Target, a nucleotidyltransferase domain from Bacteroidales: MNRKELVKRLKYMIKSVAPNSQTILYGSEARGEAKQNSDIDILILVDKDTVSPMEEDVITAPIYDLEIETGTIISPIVMTRKAWEAAKRKTVFYYNVMKDGVLL

Starting antibody Fv: VH: EVQLVESGGGLVQPGRSLRLSCTASGFFFWFFYMSWVRQAPGKGLEWVAEIEYEVHDYHTEYAESVKGRFTISRDDSKSIVYLQMNSLRTEDTALYYCTRSHNENWKLWDDDDDDYFVWGKGTTVTVSS VL: DIQMTQSPSSVSASVGDRVTITCRASQSEEKYFNWYQQKPGKAPKLLIYAANNLLSGVPSRFSGSGSGTDFTLTISSLQPEDFASYFCQQYDSNRYTFGGGTKVEME

Modelled complex:
């Protein structure tokens, strides 16, 4: 499975387990600069006030299964949309995601 | 549902000014580039201006035909993009569309999403004596 | 700015005809070359991106081709819903350039 097919599969799998979520691809993958062993970096924004560790696991467990299946490192971060919007302009991470990120 | 609603068009005399507004809803406005495209009566489409989002310092680009006369801006808190049109000329007469677009990396990852190029219905500007 | 020359400006055709529309760009990037369809009173609709990729839901009778500075949109067998205006478009460094358009009319 090539990396573009993997990102497409991630998009639809995440929508399946978290239908009201939005996923941002960022980092070298988003820029088309990824190498074979690069992480696939994704930020998953859920439409909730809070996300418990159990709720996060529902989203990330199938991602880790896909990581094992494909041998590609996938680095998910799950946050609420509210927390992300409140954090605007406050961190290097925010800038790194927003500068080059792509909403899947 | 993604929506773009333009307003502010009208009949104005040459040399005057007009400000167009486009109200956006149904998407993460703060994560998209916004643009204006115009279409003169019976003519083709002409891109006018584009504005990037906050992390890019709201970088702007203009068509040569409007540079120095038109200013694109946005208010992310209200989800509105503006086009300030100064020193209007008769050749500025057109239907003005607000459009949503994406950063350059989007094209690498676009896979047939109908939301990629979202257009409003347009607002008519007529510049005539 | 990139200059776009689209031809013909109009074509009269019948259902079932093959219609060919061409665009020549003074500079071009296949990756950012698109084709749009516009029906009267409607906003433009993207048909083809990156010169030859059909959007999902676009009928296979539409095809795009070209490289360098010359690009072509072909409708292999015109259908009644295909009577519309068509525009080529190029995007480079946040700048969009559209062709002058081609009106496809019923003969």

Binding and structures were predicted by a model, and nothing was measured experimentally. Numbering is sequential along each chain, with antibody residues marked VH or VL.

The starting design engaged the site through VH. CDR-H1 laid aromatic side chains over target Ile24, Trp84, Met98 and Leu103, and CDR-H2 met the helix carrying target Tyr95, Met98 and Lys99. CDR-H3 reached from the loop at target Asp100–Val102 to the helix bearing target Lys4, Val7 and Lys11. This design was the first reference, and any variant that improved on the reference replaced it.

Round 1 tested VH Trp109→Lys, which according to the model likely diminished binding greatly. The CDR-H3 tryptophan had rested against target Lys4, Val7, Leu25, Glu29, Ala30 and Val102, with hydrogen bonds to the backbone of Glu29 and Ala30. The variant could not be placed reliably. A slender, charged lysine was probably a poor substitute for the broad indole on this partly nonpolar surface.

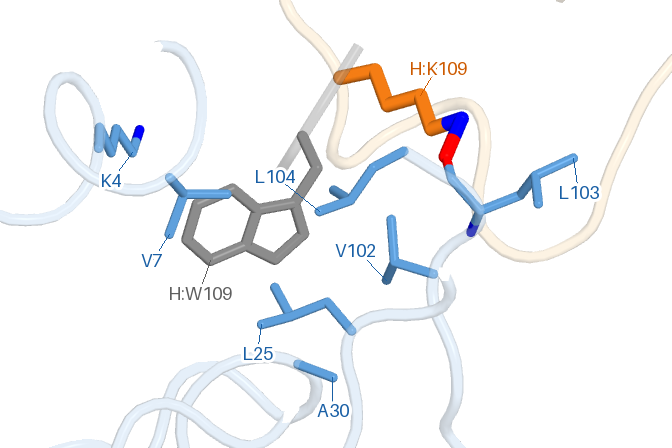
VH Trp109→Lys near target Val7, Leu25 and Val102, with the old side chain gray, the new one orange and target residues blue. Throughout, dashed lines are the polar contacts of just the one model drawn; the description keeps to bonds found in a majority of the models.

When VH Phe28→Thr/Phe31→His/Leu108→Asp was modeled in round 2, the complex was strongly destabilized. In CDR-H1, VH Phe28 had touched target Gln22, Arg81 and Leu103, while VH Phe31 covered target Ile24, Met98, Gly101 and Leu103. The VH Leu108 backbone had hydrogen-bonded to target Lys4. No dependable binding mode emerged. Loss of hydrophobic packing was a plausible cause, although the edits were not separated.

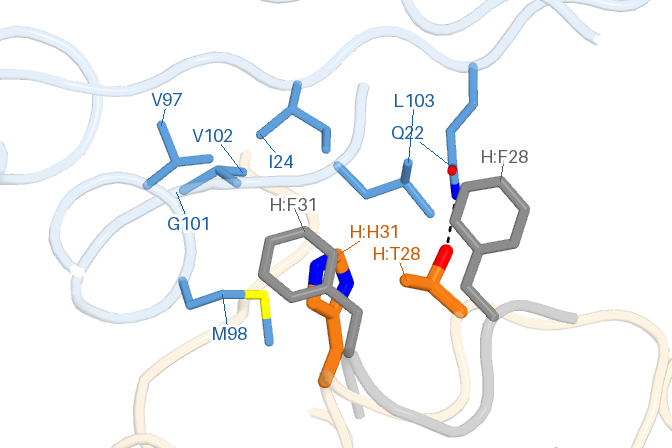
VH Phe28→Thr/Phe31→His beside target Gln22, Ile24, Met98 and Leu103.

In round 3, the predicted effect of VH Phe31→Leu/Trp106→Phe/Trp109→Arg on affinity was severely detrimental. The edits shrank VH Phe31 and VH Trp106, which had leaned on target Val102, and again put a positive charge at VH position 109. The resulting arrangement was uncertain. Given round 1, losing VH Trp109 may have been sufficient to cause the decline.

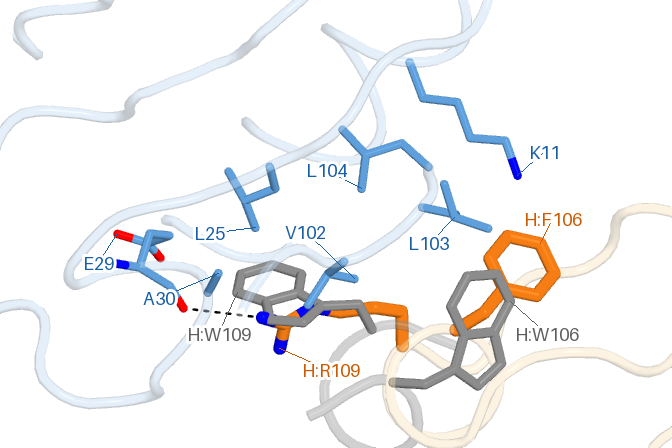
VH Trp106→Phe/Trp109→Arg with target Leu25, Glu29, Ala30 and Val102.

Relative to the reference, VH Glu54→Asp in round 4 made the predicted interaction neither appreciably stronger nor weaker. The shorter CDR-H2 side chain gave up a salt bridge to target Arg89 for a hydrogen bond and packing with target Tyr94. Nearby, VH Tyr53 gained packing against target Met98, while VH Hist56's packing against target Lys99 lapsed. These exchanges apparently balanced, and the edit was not kept.

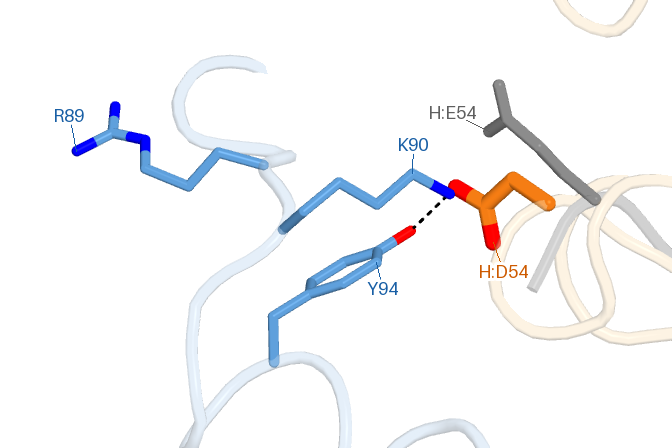
VH Glu54→Asp among target Arg89, Lys90 and Tyr94.

For round 5, the model indicated that VH His56→Tyr likely diminished binding. Both rings lay against target Lys99 and hydrogen-bonded to its backbone. The variant even added contacts elsewhere, including a salt bridge from VH Asp114 to target Lys11, so the contacts did not explain the loss.

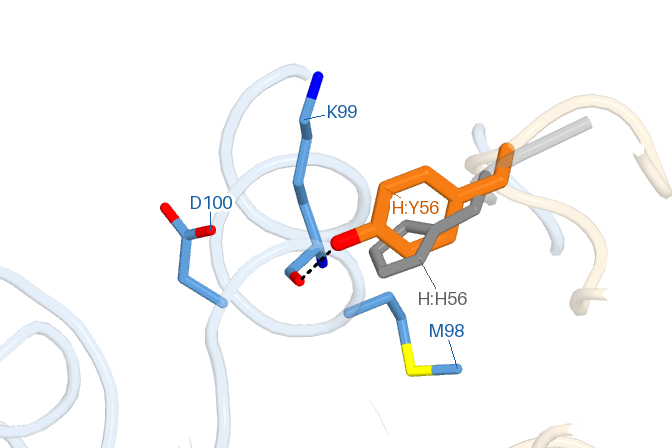
VH His56→Tyr beside target Met98, Lys99 and Asp100.

Modeling VH Asn105→Val in round 6 left the complex greatly destabilized. The CDR-H3 asparagine had touched target Ala30 and hydrogen-bonded to the backbone of target Asp100. The variant had no well-defined placement, perhaps because valine's branched, nonpolar side chain could not supply that bond.

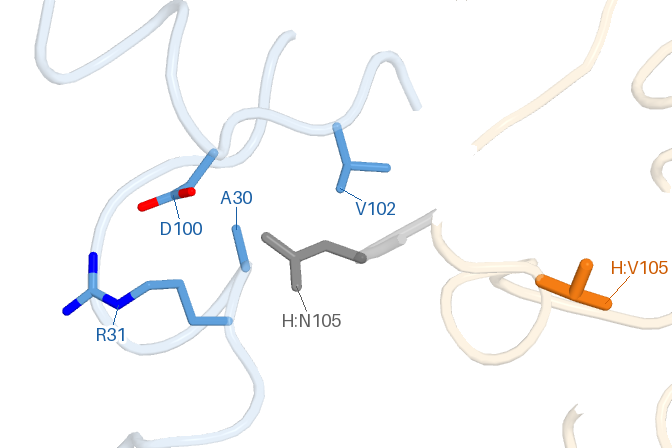
VH Asn105→Val, laid onto the earlier design's pose, near target Ala30, Arg31 and Asp100.

The expected effect of VH Tyr53→Trp on affinity, in round 7, was highly detrimental. Tyrosine had hydrogen-bonded to the backbone of target Met98, whereas tryptophan only rested against that residue. The antibody shifted, and CDR-H1 gained contact with target Leu45 as VH Phe28 left target Leu103 and VH Phe31 left target Met98 and Gly101. The larger ring probably did not fit the original arrangement.

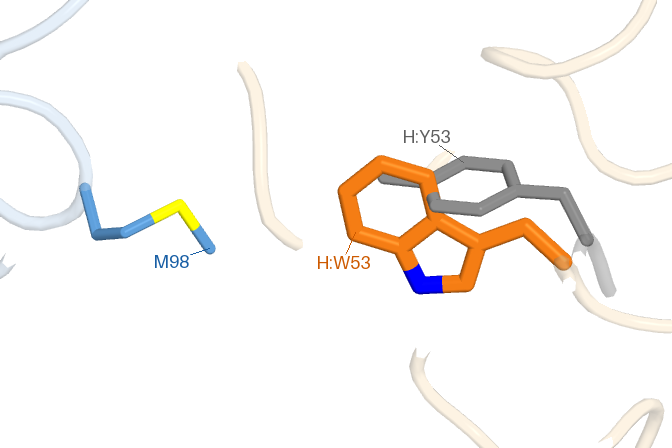
VH Tyr53→Trp at target Met98, with the old binder laid onto the new pose.

Compared with the reference, VH Tyr53→Lys in round 8 made the modeled interaction weaker. Lysine kept the hydrogen bond to the target Met98 backbone, which may explain why it cost less than tryptophan. Although CDR-H1 gained some packing, VH Glu54 lost its salt bridge to target Arg89, and VH His56 lost its hydrogen bond to target Lys99.

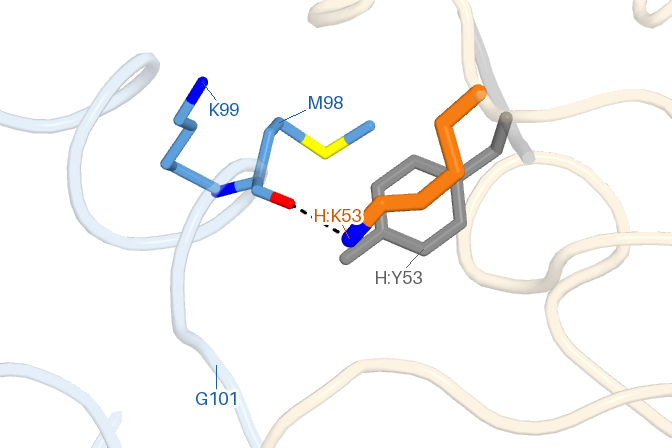
VH Tyr53→Lys with target Met98, Lys99 and Gly101.

By the model's account, VH Phe31→Val in round 9 likely reduced binding sharply. The variant found no reliable position on the target. Valine remained hydrophobic but was presumably too small to span target Ile24, Met98, Gly101 and Leu103 as the phenyl ring had.

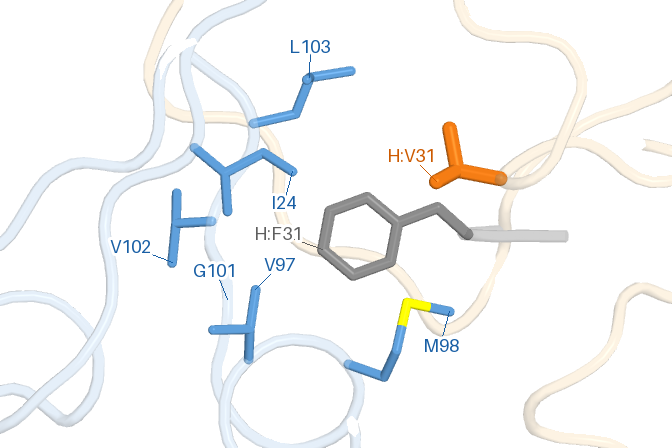
VH Phe31→Val facing target Ile24, Met98, Gly101 and Leu103.

When VH Asp110→Ile was modeled in round 10, the complex was stabilized, and this variant became the reference. Neither side chain made a persistent target contact, and neighboring VH Trp109 lost its hydrogen bond to target Glu29, so the contacts did not account for the gain. Removing a charge from a run of aspartates may have eased repulsion within CDR-H3.

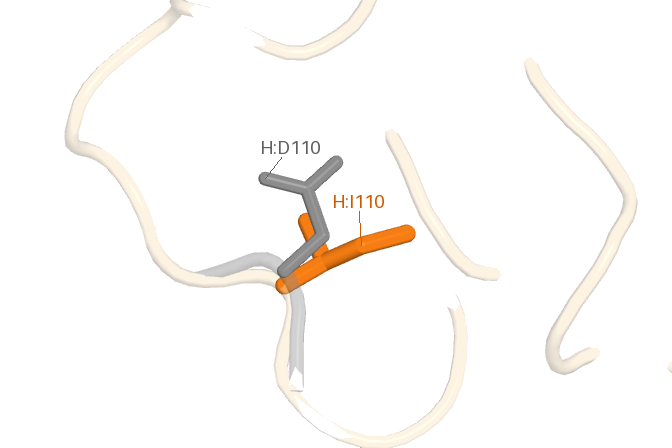
VH Asp110→Ile, with no target residue close enough to be drawn.

In round 11, the computed effect of VH Glu54→Asp/Val55→Pro/His56→Tyr on affinity was strongly detrimental. In the new reference, VH Glu54 had formed a salt bridge with target Lys90, but aspartate only grazed target Tyr95. VH Pro55 kept valine's contacts with target Tyr94 and Tyr95 and gained a backbone hydrogen bond to target Arg89, but lost target Met98 and Lys99. VH Tyr56 traded target Lys99 for Arg89, Thr91 and Tyr95. The new contacts seemingly could not replace the hold on the helix.

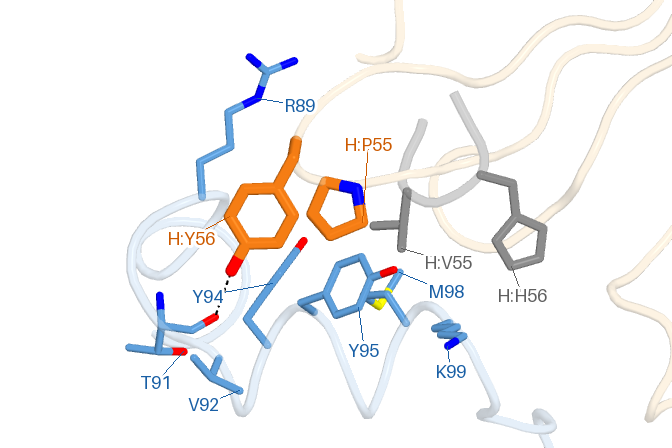
VH Val55→Pro/His56→Tyr near target Arg89, Thr91, Tyr95 and Lys99.

Against the reference, VH Val55→Pro alone made the predicted interaction much weaker in round 12. Proline still touched target Tyr95 and Met98 but no longer reached Tyr94 or Lys99. Its ring restricts the backbone and removes an amide hydrogen, which may also have strained CDR-H2.

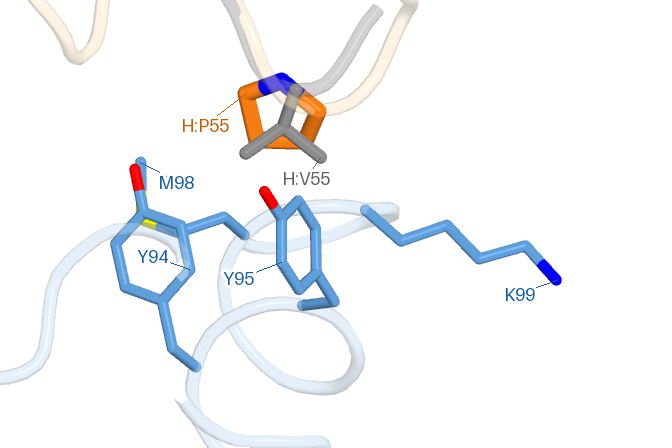
VH Val55→Pro beside target Tyr94, Tyr95, Met98 and Lys99.

The model suggested that VH Tyr53→Asp, in round 13, likely diminished binding by a wide margin. Aspartate scarcely reached target Met98 and lost the hydrogen bond to its backbone, as expected of a short side chain that normally donates none. VH Val55 also parted from target Lys99, though VH Phe31 gained contact with target Val102.

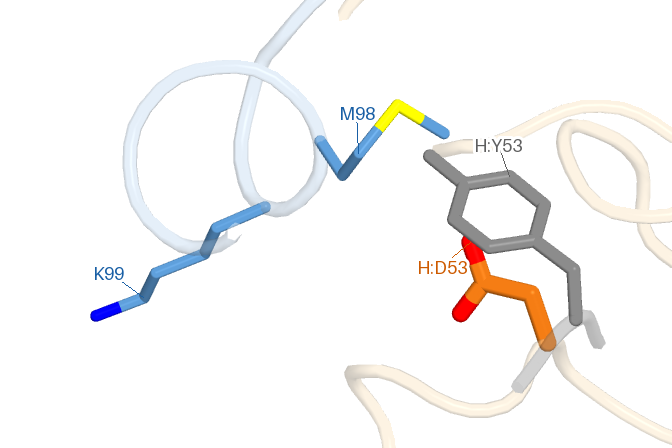
VH Tyr53→Asp near target Met98 and Lys99.

With VH Phe28→Leu/VH Asp112→Ser/VL Glu29→Val modeled in round 14, the complex was stabilized, and all three edits entered the reference. VH Phe28 had by then been lying against target Gln22, Leu45 and Arg81, whereas leucine met target Gln22 and Leu103. VH Asp112 had only brushed target Lys8, and neither its replacement nor either residue at VL position 29 made lasting contact. Packing was lost between VH Val55 and target Lys99, and between VH Trp106 and target Val102. A better leucine fit or reduced negative charge could have helped, but no edit was isolated.

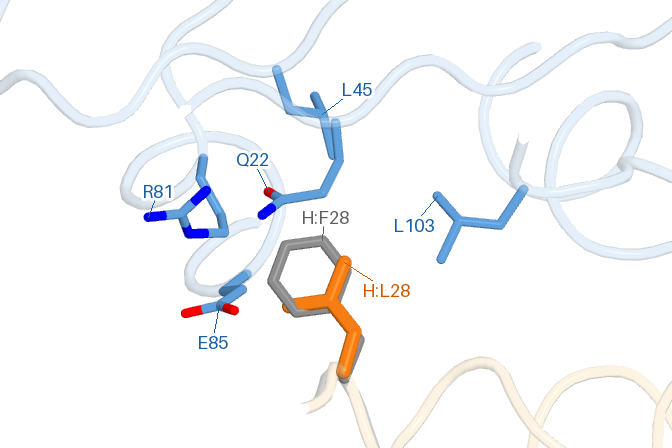
VH Phe28→Leu among target Gln22, Leu45, Arg81 and Leu103.

In round 15, the predicted effect of VH Leu28→Val/Tyr53→Asp/Val55→Pro on affinity was detrimental. VH Val28 lost target Leu103 and hardly reached target Gln22. VH Asp53 lost the hydrogen bond and most contact with target Met98, while VH Pro55 retained target Tyr95 and Met98. The direction agreed with rounds 12 and 13, leaving the contribution of VH Val28 unresolved.

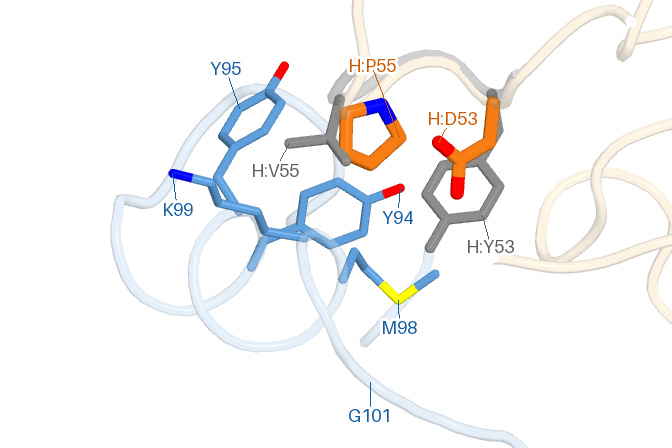
VH Tyr53→Asp/Val55→Pro with target Tyr95, Met98 and Lys99.

The best design was that of round 14, carrying VH Phe28→Leu/Asp110→Ile/Asp112→Ser and VL Glu29→Val. It was predicted to bind far better than the start, with a confidently modeled interface.

Final Fv: VH: EVQLVESGGGLVQPGRSLRLSCTASGFLFWFFYMSWVRQAPGKGLEWVAEIEYEVHDYHTEYAESVKGRFTISRDDSKSIVYLQMNSLRTEDTALYYCTRSHNENWKLWIDSDDDYFVWGKGTTVTVSS VL: DIQMTQSPSSVSASVGDRVTITCRASQSVEKYFNWYQQKPGKAPKLLIYAANNLLSGVPSRFSGSGSGTDFTLTISSLQPEDFASYFCQQYDSNRYTFGGGTKVEME

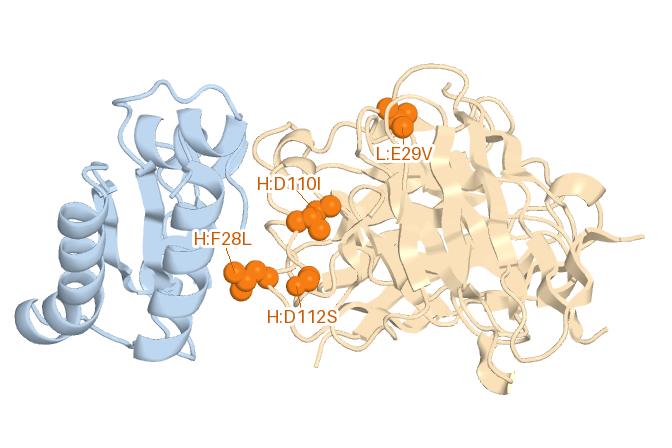
The whole final complex, with the target pale blue, the binder pale orange and side chains that differ from the start as orange spheres.

Overall, the predictions favored large aromatic side chains at two anchors: VH Phe31 over target Ile24, Met98 and Leu103, and VH Trp109 against target Val7, Leu25 and Val102. They also favored hydrogen bonds to the target backbone at Met98–Asp100, best supplied among the residues tried by VH Tyr53, His56 and Asn105, with VH Val55 packed against the helix. VH position 54 tolerated either acid, and leucine was compatible with VH position 28. Smaller or charged anchors, proline at VH position 55 and replacements for those backbone partners were disfavored. Both gains involved removing acidic residues with little or no target contact, while keeping VH Asp111, Asp113 and Asp114, which engaged target Lys11 or Tyr12 in the final model.